Scientist: This site on a Vibrionaceae cyclic nucleotide-binding domain-containing protein mixes greasy helical surfaces with polar and charged side chains. How can a 72-residue minibinder cover the former without stranding the latter?

The target is MPNSKFNQLINRYFSDNDRKLSLIAGTVVLEQGEHNDRLYYVVSGELEGYFTKGGDLQTKVFSASEGAFIGVHSFFSETWIASSTVVAKSDTQLAWIDRTIQAFKPEIYGPLTAQFTPVIVNELSRRQRRATEEAVAKEQALQKLHTAEQMTTLGQLAAGIAHELNNAIGVVS

The starting binder is MDEIERILRRLEEVARDGDKSSREKVAQIALILLDILDAIDDDDYTGEVRELAREMVREMEDWVRRWEEEDD

In silico complex, binder last:
């Protein structure tokens, strides 16, 4: 089912022709570690994100195509640092906003971050799924066995995070 | 240990902020969880932790879905 609130956000924030960027294949949009204060929306095309550890090993960490957002975490956490290198893999059109953007009707829809909660939660969902896939693949390849002590400590940490999440949002059912 | 304590402090600060709406609190908690996923060692992201993470994310997705169904 299409997400109608995503469509409203796109229309409200990503329709200004003065905030669009056209790229040819091979263009580097963001470089890991450099300043970035933009949130991008992919209007068309394909991009990939890469992470480099230690200067030598480059790992693909995401793909993005029409309908995707780039820079969600750094934009809303206000870190302003690109966490990955993002490269257009095809001719690509992006729309963008930066930190000067004003919230649309904030008296009705709340501050900007609140309006983008569905986008932020979607990013979390994508990251959680990928992290699980990578961890499972690594475990299978390495046949690694975790000790009972490690599992107990991590269980307590996870329970603590869940407890604070319930407290922060209030009792949900 | 210091990282865990810092994360719990951030969550508590979000929870106690009476000026934030529920939507903004969910957004801030999601951003904190993204920080955790970026920092967590693969060796620590084990089956029990992965199951809990999946359930927390599903719960947040459900809340977002409910909010979208309550359109103005």
């Amino acid at each position: 089912m299409p997400n109608s609130k995503f469509n409203q956000l796109i229309n409200r924030y990503f329709s200004d022709n003065d905030r669009k960027l056209s790229l040819i294949a091979g263009t580097v949009v963001l470089e890991q570690g450099e300043h970035n204060d933009r949130l991008y929306y992919v209007v068309s095309g394909e991009l990939e994100g890469y992470f480099t550890k230690g200067g030598d090993l480059q790992t693909k960490v995401f793909s993005a195509s029409e309908g995707a957002f780039i820079g969600v975490h750094s934009f809303f956490s206000e870190t302003w640092i690109a966490s990955s290198t993002v490269v257009a893999k095809s001719d690509t059109q992006l729309a963008w906003i930066d930190r000067t953007i004003q919230a649309f009707k904030p008296e009705i829809y709340g501050p900007l971050t609140a309006q983008f909660t569905p986008v932020i939660v979607n990013e979390l969902s994508r990251r959680q799924r990928r992290a699980t896939e990578e961890a499972v693949a690594k475990e299978q390849a390495l046949q690694k066995l975790h000790t009972a002590e490690q599992m107990t400590t991590l269980g307590q940490l996870a329970a603590g995070i869940a407890h604070e999440l319930n407290n922060a949002i209030g009792v949900v059912s | 240990m210091d990282e865990i304590e810092r994360i719990l402090r951030r969550l508590e600060e979000v929870a106690r902020d009476g000026d934030k709406s529920s939507r903004e609190k969910v957004a801030q908690i999601a951003l904190i969880l993204l920080d955790i996923l970026d920092a967590i060692d693969d060796d620590d992201y084990t089956g029990e932790v992965r199951e809990l993470a999946r359930e927390m994310v599903r719960e947040m997705e459900d809340w977002v879905r409910r909010w979208e169904e309550e359109d103005d």

Colleague: It must match both shape and polarity. Every structure and outcome we discuss is computed, and none is measured in an assay.

Scientist: The first candidate changes the binder with A15D and L31E. A15 grazes target A168, and L31 rests against target F76 and I120. Does binding improve, suffer or hold?

Colleague: It likely suffers badly, and no reliable pose emerges. Burying a carboxylate against those nonpolar residues is probably costly, though A15D may contribute.

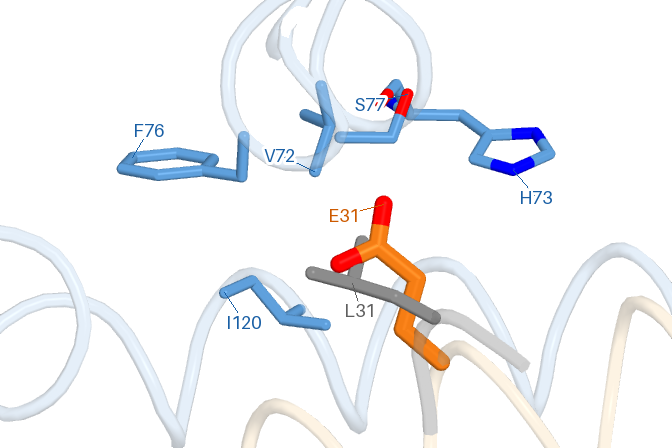
L31E, overlaid on the earlier pose near target H73, F76 and I120, with the old side chain gray, the new orange and target residues blue. Only one of the repeated predictions is pictured each time, with dashes for its possible hydrogen bonds; a bond that most other predictions lack is treated as absent in the text.

Scientist: Do S22P and W63F hurt or help? S22 has no steady partner, and W63 lies against target I169.

Colleague: They help, in the prediction, and this becomes the working design. P22 brushes target A168, F63 keeps I169, and binder Y45 gains a hydrogen bond to target Q128. Proline may steady the start of the second helix, or the smaller ring may fit better.

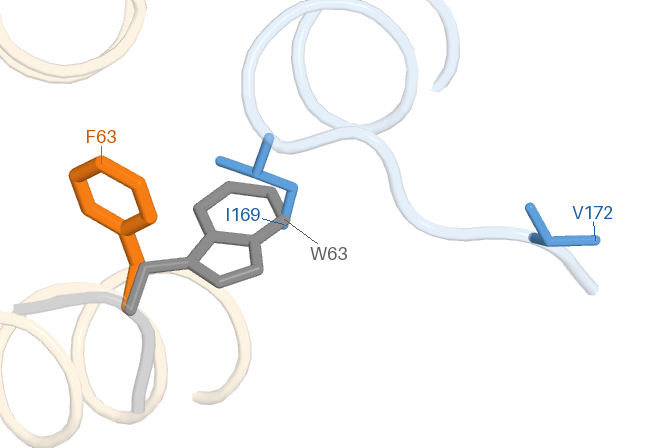
W63F beside target I169 and V172.

Scientist: What is the verdict on L34M with R54E? L34 nestles among target H73, E123, L124 and R127, while R54 skims Q128.

Colleague: Looser, as modelled. M34 keeps those neighbors and adds target I120, and E54 skims Q128 and T132. However, binder D38 loses its hydrogen bond to target H73, so the longer methionine may disturb that corner.

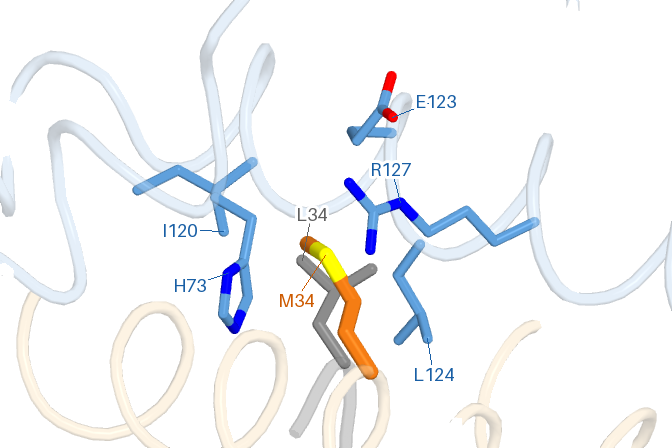
L34M among target H73, I120, E123, L124 and R127.

Scientist: Would swapping the working design for A27G plus R54E be an improvement? A27 sits against target T113 and T117.

Colleague: No, a predicted setback, although E54 hydrogen-bonds to target T132. G27 hardly reaches the threonines, and glycine can weaken a helix. R54E appears in both of these setbacks, so it is also suspect.

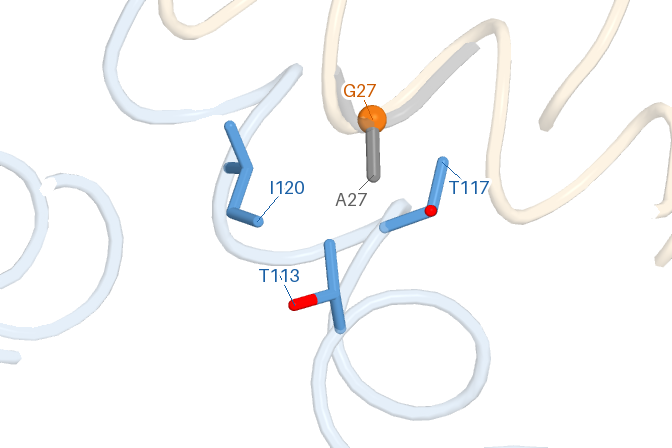
A27G near target T113, T117 and I120.

Scientist: With L31H and D71N, is binding tightened or loosened? L31 covers target F76 and I120, and D71 currently has no lasting contact.

Colleague: Greatly loosened, by the look of the model, which finds no dependable pose. Two polar replacements for L31 have now fared poorly, suggesting that this patch wants hydrocarbon, though neither comes alone.

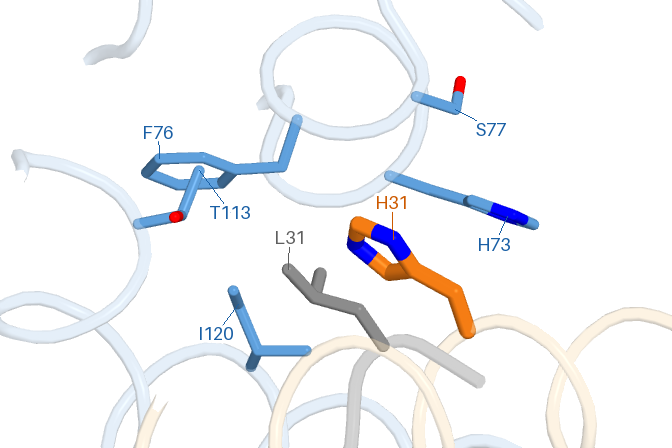
L31H near target H73, F76 and I120.

Scientist: Estimate the effect of L34M with E68D. L34 fills its niche by target L124, and E68 lightly touches target K5 and P118.

Colleague: It likely impairs binding severely. The binder adopts another pose, in which neither new residue holds a contact. Methionine stayed seated earlier, so the shorter, less helix-friendly aspartate may be involved.

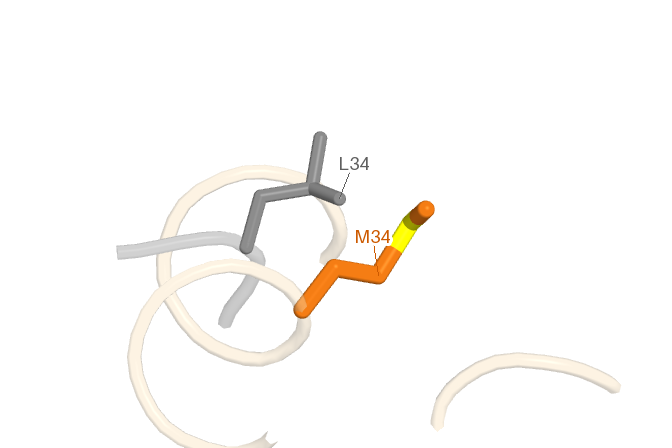
L34M, with the old binder overlaid on the new pose and no target residue near enough to draw.

Scientist: Do Y45D and W67F help or hurt? Y45 hydrogen-bonds to target Q128 and T132 and leans on A131, while W67 covers target T117 and P118.

Colleague: They are predicted to hurt greatly, leaving no trustworthy pose. Aspartate lacks tyrosine's ring and reach, and phenylalanine offers less surface than tryptophan. Either loss could matter.

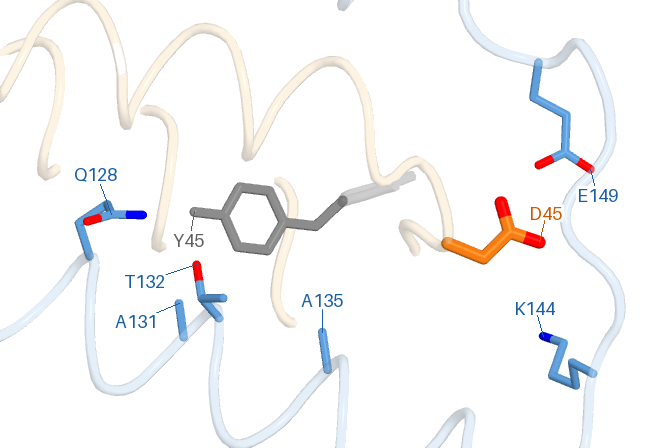
Y45D, overlaid on the earlier pose near target Q128, A131 and T132.

Scientist: Tighter, looser or the same with I4V and E24R? I4 touches target T153, and E24 touches target A114.

Colleague: Looser, computationally. V4 loses steady contact, and R24 only brushes target P111 and A114. Valine is probably too short, and arginine finds no acidic partner.

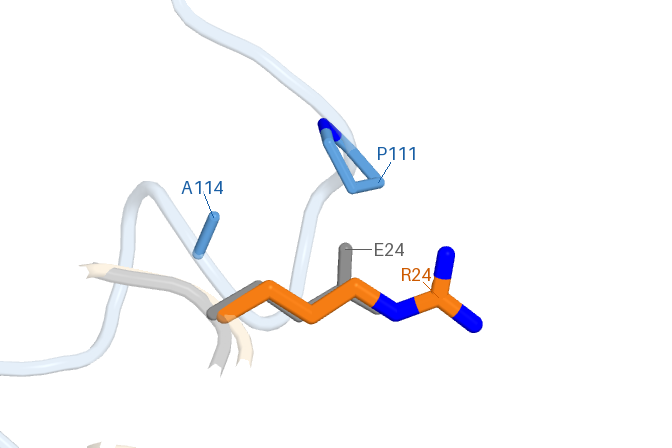
E24R beside target P111 and A114.

Scientist: Would Y45W with E68D improve on the working design? Y45 bonds to target Q128 and T132, and E68 grazes target K5 and P118.

Colleague: No, a large predicted setback. W45 still meets target A131 but loses both hydrogen bonds, and D68 has no steady partner. Tyrosine's hydroxyl may matter, but E68D also accompanied an earlier large drop.

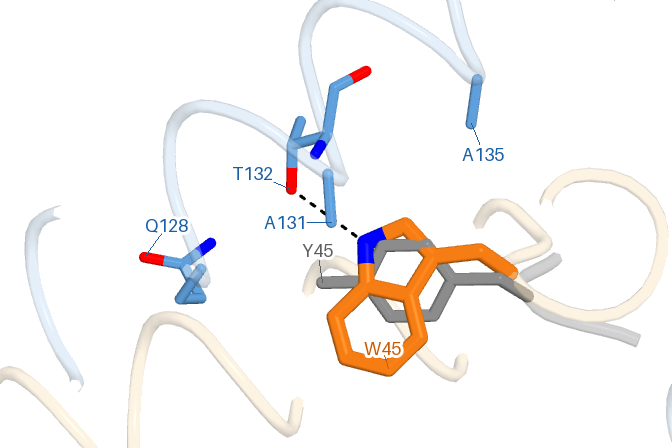
Y45W near target Q128, A131 and T132.

Scientist: Do D43E and G47K tighten or loosen binding? D43 forms a salt bridge with target K144, and G47 has no regular contact.

Colleague: Seemingly neither, in the model, so the working design stays. E43 gives up the bridge and skims target H146, while K47 finds no partner. That bridge may be dispensable, perhaps because water competes for it.

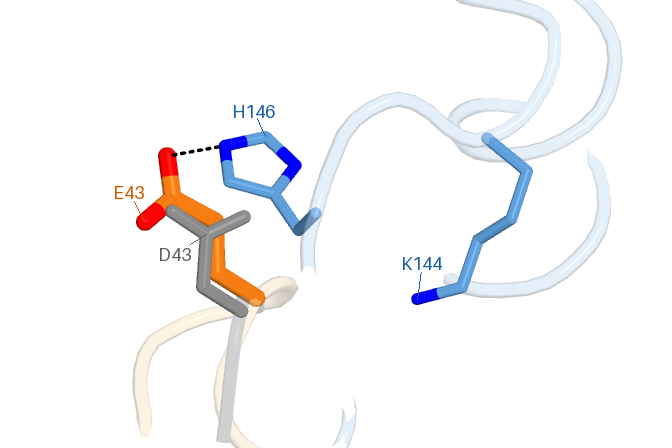
D43E near target K144 and H146.

Scientist: What do you expect from P22A with E68K? P22 just reaches target A168, and E68 just reaches target K5 and P118.

Colleague: Likely a severe impairment, with no credible pose. All three candidates replacing E68 drop sharply, so glutamate may matter more than its faint contacts suggest. Lysine could repel target K5, but losing proline is another explanation.

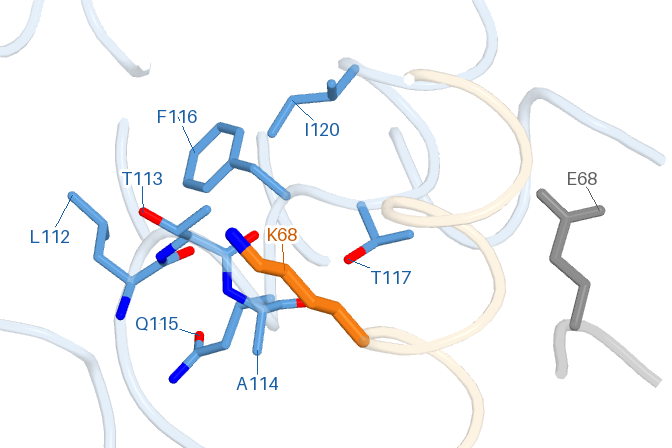
E68K, overlaid on the earlier pose near target A114, Q115 and T117.

Scientist: Do I4Y and V49P hurt or help? I4 rests on target T153, and V49 grazes target L154.

Colleague: They hurt considerably, by prediction. Y4 shifts to target Q156 and L157, P49 makes only glancing contacts, and binder Y45 loses its bond to target T132. Proline may distort the third helix near the loop carrying Y45.

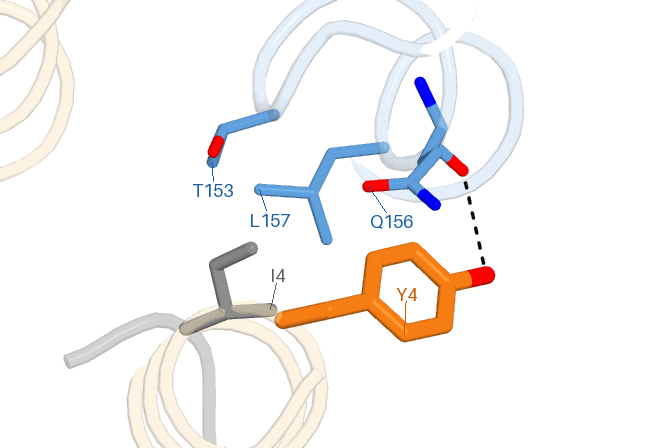
I4Y beside target T153, Q156 and L157.

Scientist: Your verdict on D42P with E48F? D42 lies against target K138, and E48 has no steady partner.

Colleague: Much looser, as computed. F48 gains target L154, but P42 scarcely meets K138, and binder Y45 again loses its bond to target T132. Proline may reshape the loop at a cost the new contact cannot repay.

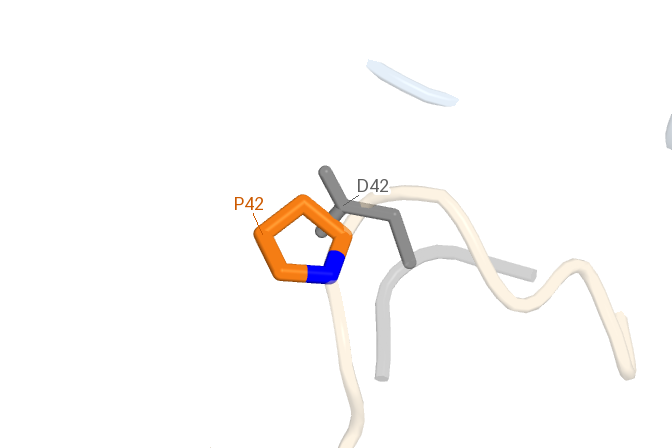
D42P, with the old binder overlaid on the new pose and no target residue near enough to draw.

Scientist: Would switching to D42E plus W67Y be a gain? D42 meets target K138, and W67 covers target T117 and P118.

Colleague: No, a modelled setback. E42 forms a salt bridge with K138 but approaches the like charge of target E134, and Y67 loses steady contact. As with W67F, a smaller ring may be inadequate.

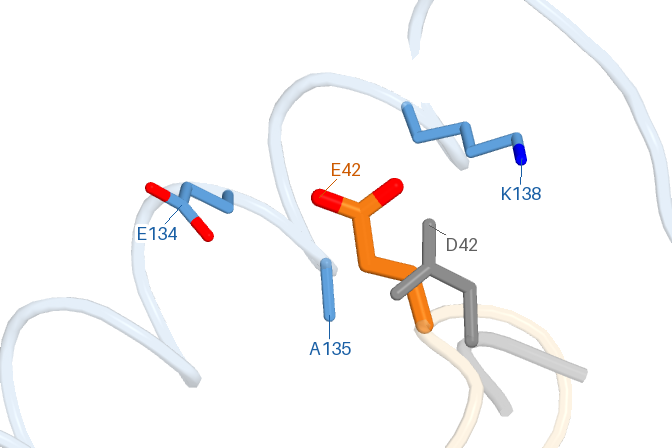
D42E near target E134, A135 and K138.

Scientist: Is binding tightened or loosened by I7M and L37F? I7 touches target L157, and L37 touches target R127 and Q128.

Colleague: Tightened, by the look of the prediction, and this becomes the working design. F37 spreads across target L124, R127, Q128 and A131, with a backbone hydrogen bond to R127. M7 has no steady contact, so the ring's broader coverage is the likelier cause, although the first helix also repacks.

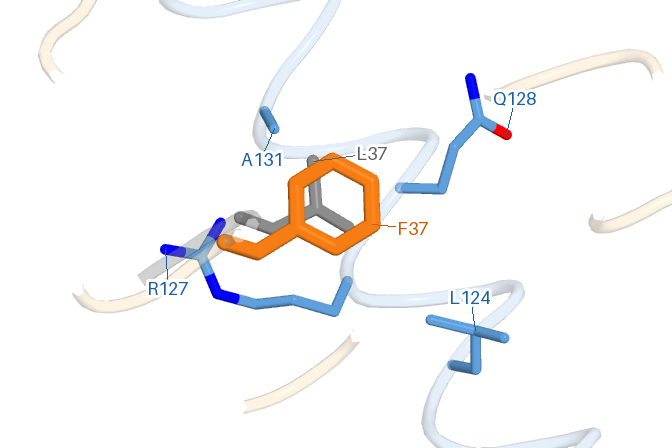
L37F against target L124, R127, Q128 and A131.

Scientist: Estimate the effect of E48H with F63I. E48 lacks a steady contact, and F63 rests on target I169.

Colleague: It likely impairs binding heavily, with no convincing pose. Tryptophan and phenylalanine both reach I169, so the shorter, branched isoleucine may fit poorly. E48H could share the blame.

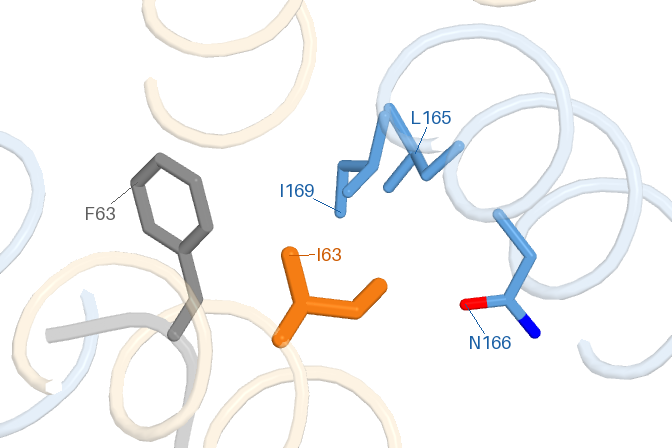
F63I near target L165, N166 and I169.

Scientist: Do R9V and L34N help or hurt? R9 skims target L157, and L34 sits among target H73, E123, L124 and R127.

Colleague: They are expected to hurt greatly, and no pose is reliable. Asparagine probably cannot replace leucine's nonpolar packing, while valine may weaken the first helix.

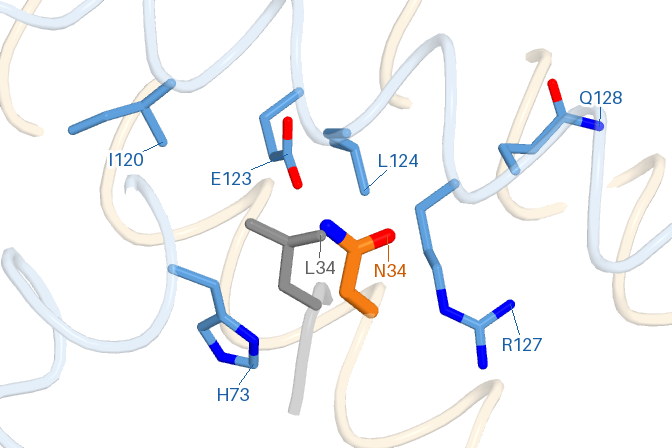
L34N, overlaid on the earlier pose near target H73, E123, L124 and R127.

Scientist: Which design is best overall?

Colleague: The one carrying I7M, S22P, L37F and W63F. It has a confidently modelled interface and is predicted to bind far better than the start.

Its sequence is MDEIERMLRRLEEVARDGDKSPREKVAQIALILLDIFDAIDDDDYTGEVRELAREMVREMEDFVRRWEEEDD

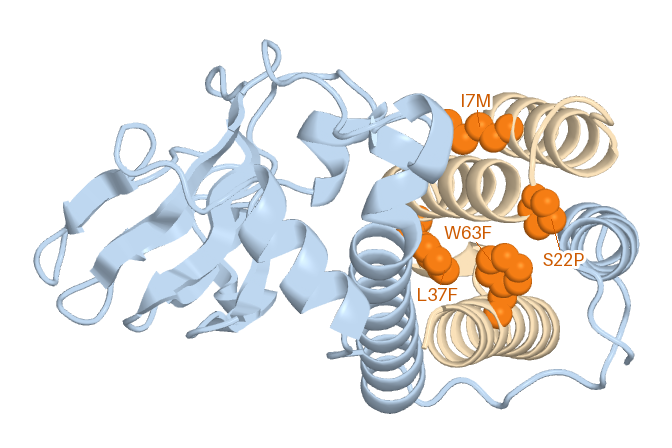
The final complex, with the target pale blue, the binder pale orange and side chains differing from the start as orange spheres.

Scientist: What does this target want from a binder?

Colleague: The predictions favor a nonpolar center on the binder's second helix: leucine at 31 against target F76 and I120, leucine at 34 by target L124, and phenylalanine at 37 reaching target A131. They favor aromatics nearby, with tyrosine at 45 bonding to target T132, phenylalanine at 63 on target I169, and tryptophan at 67 over target T117 and P118. Binder D38 supplies an acidic partner for target H73 and R127, and P22, A27 and E68 seem worth keeping.

They disfavor polar residues at binder positions 31 and 34, smaller rings at 67, and proline at 42 or 49. Because every change comes paired with another, each single-position preference remains an inference.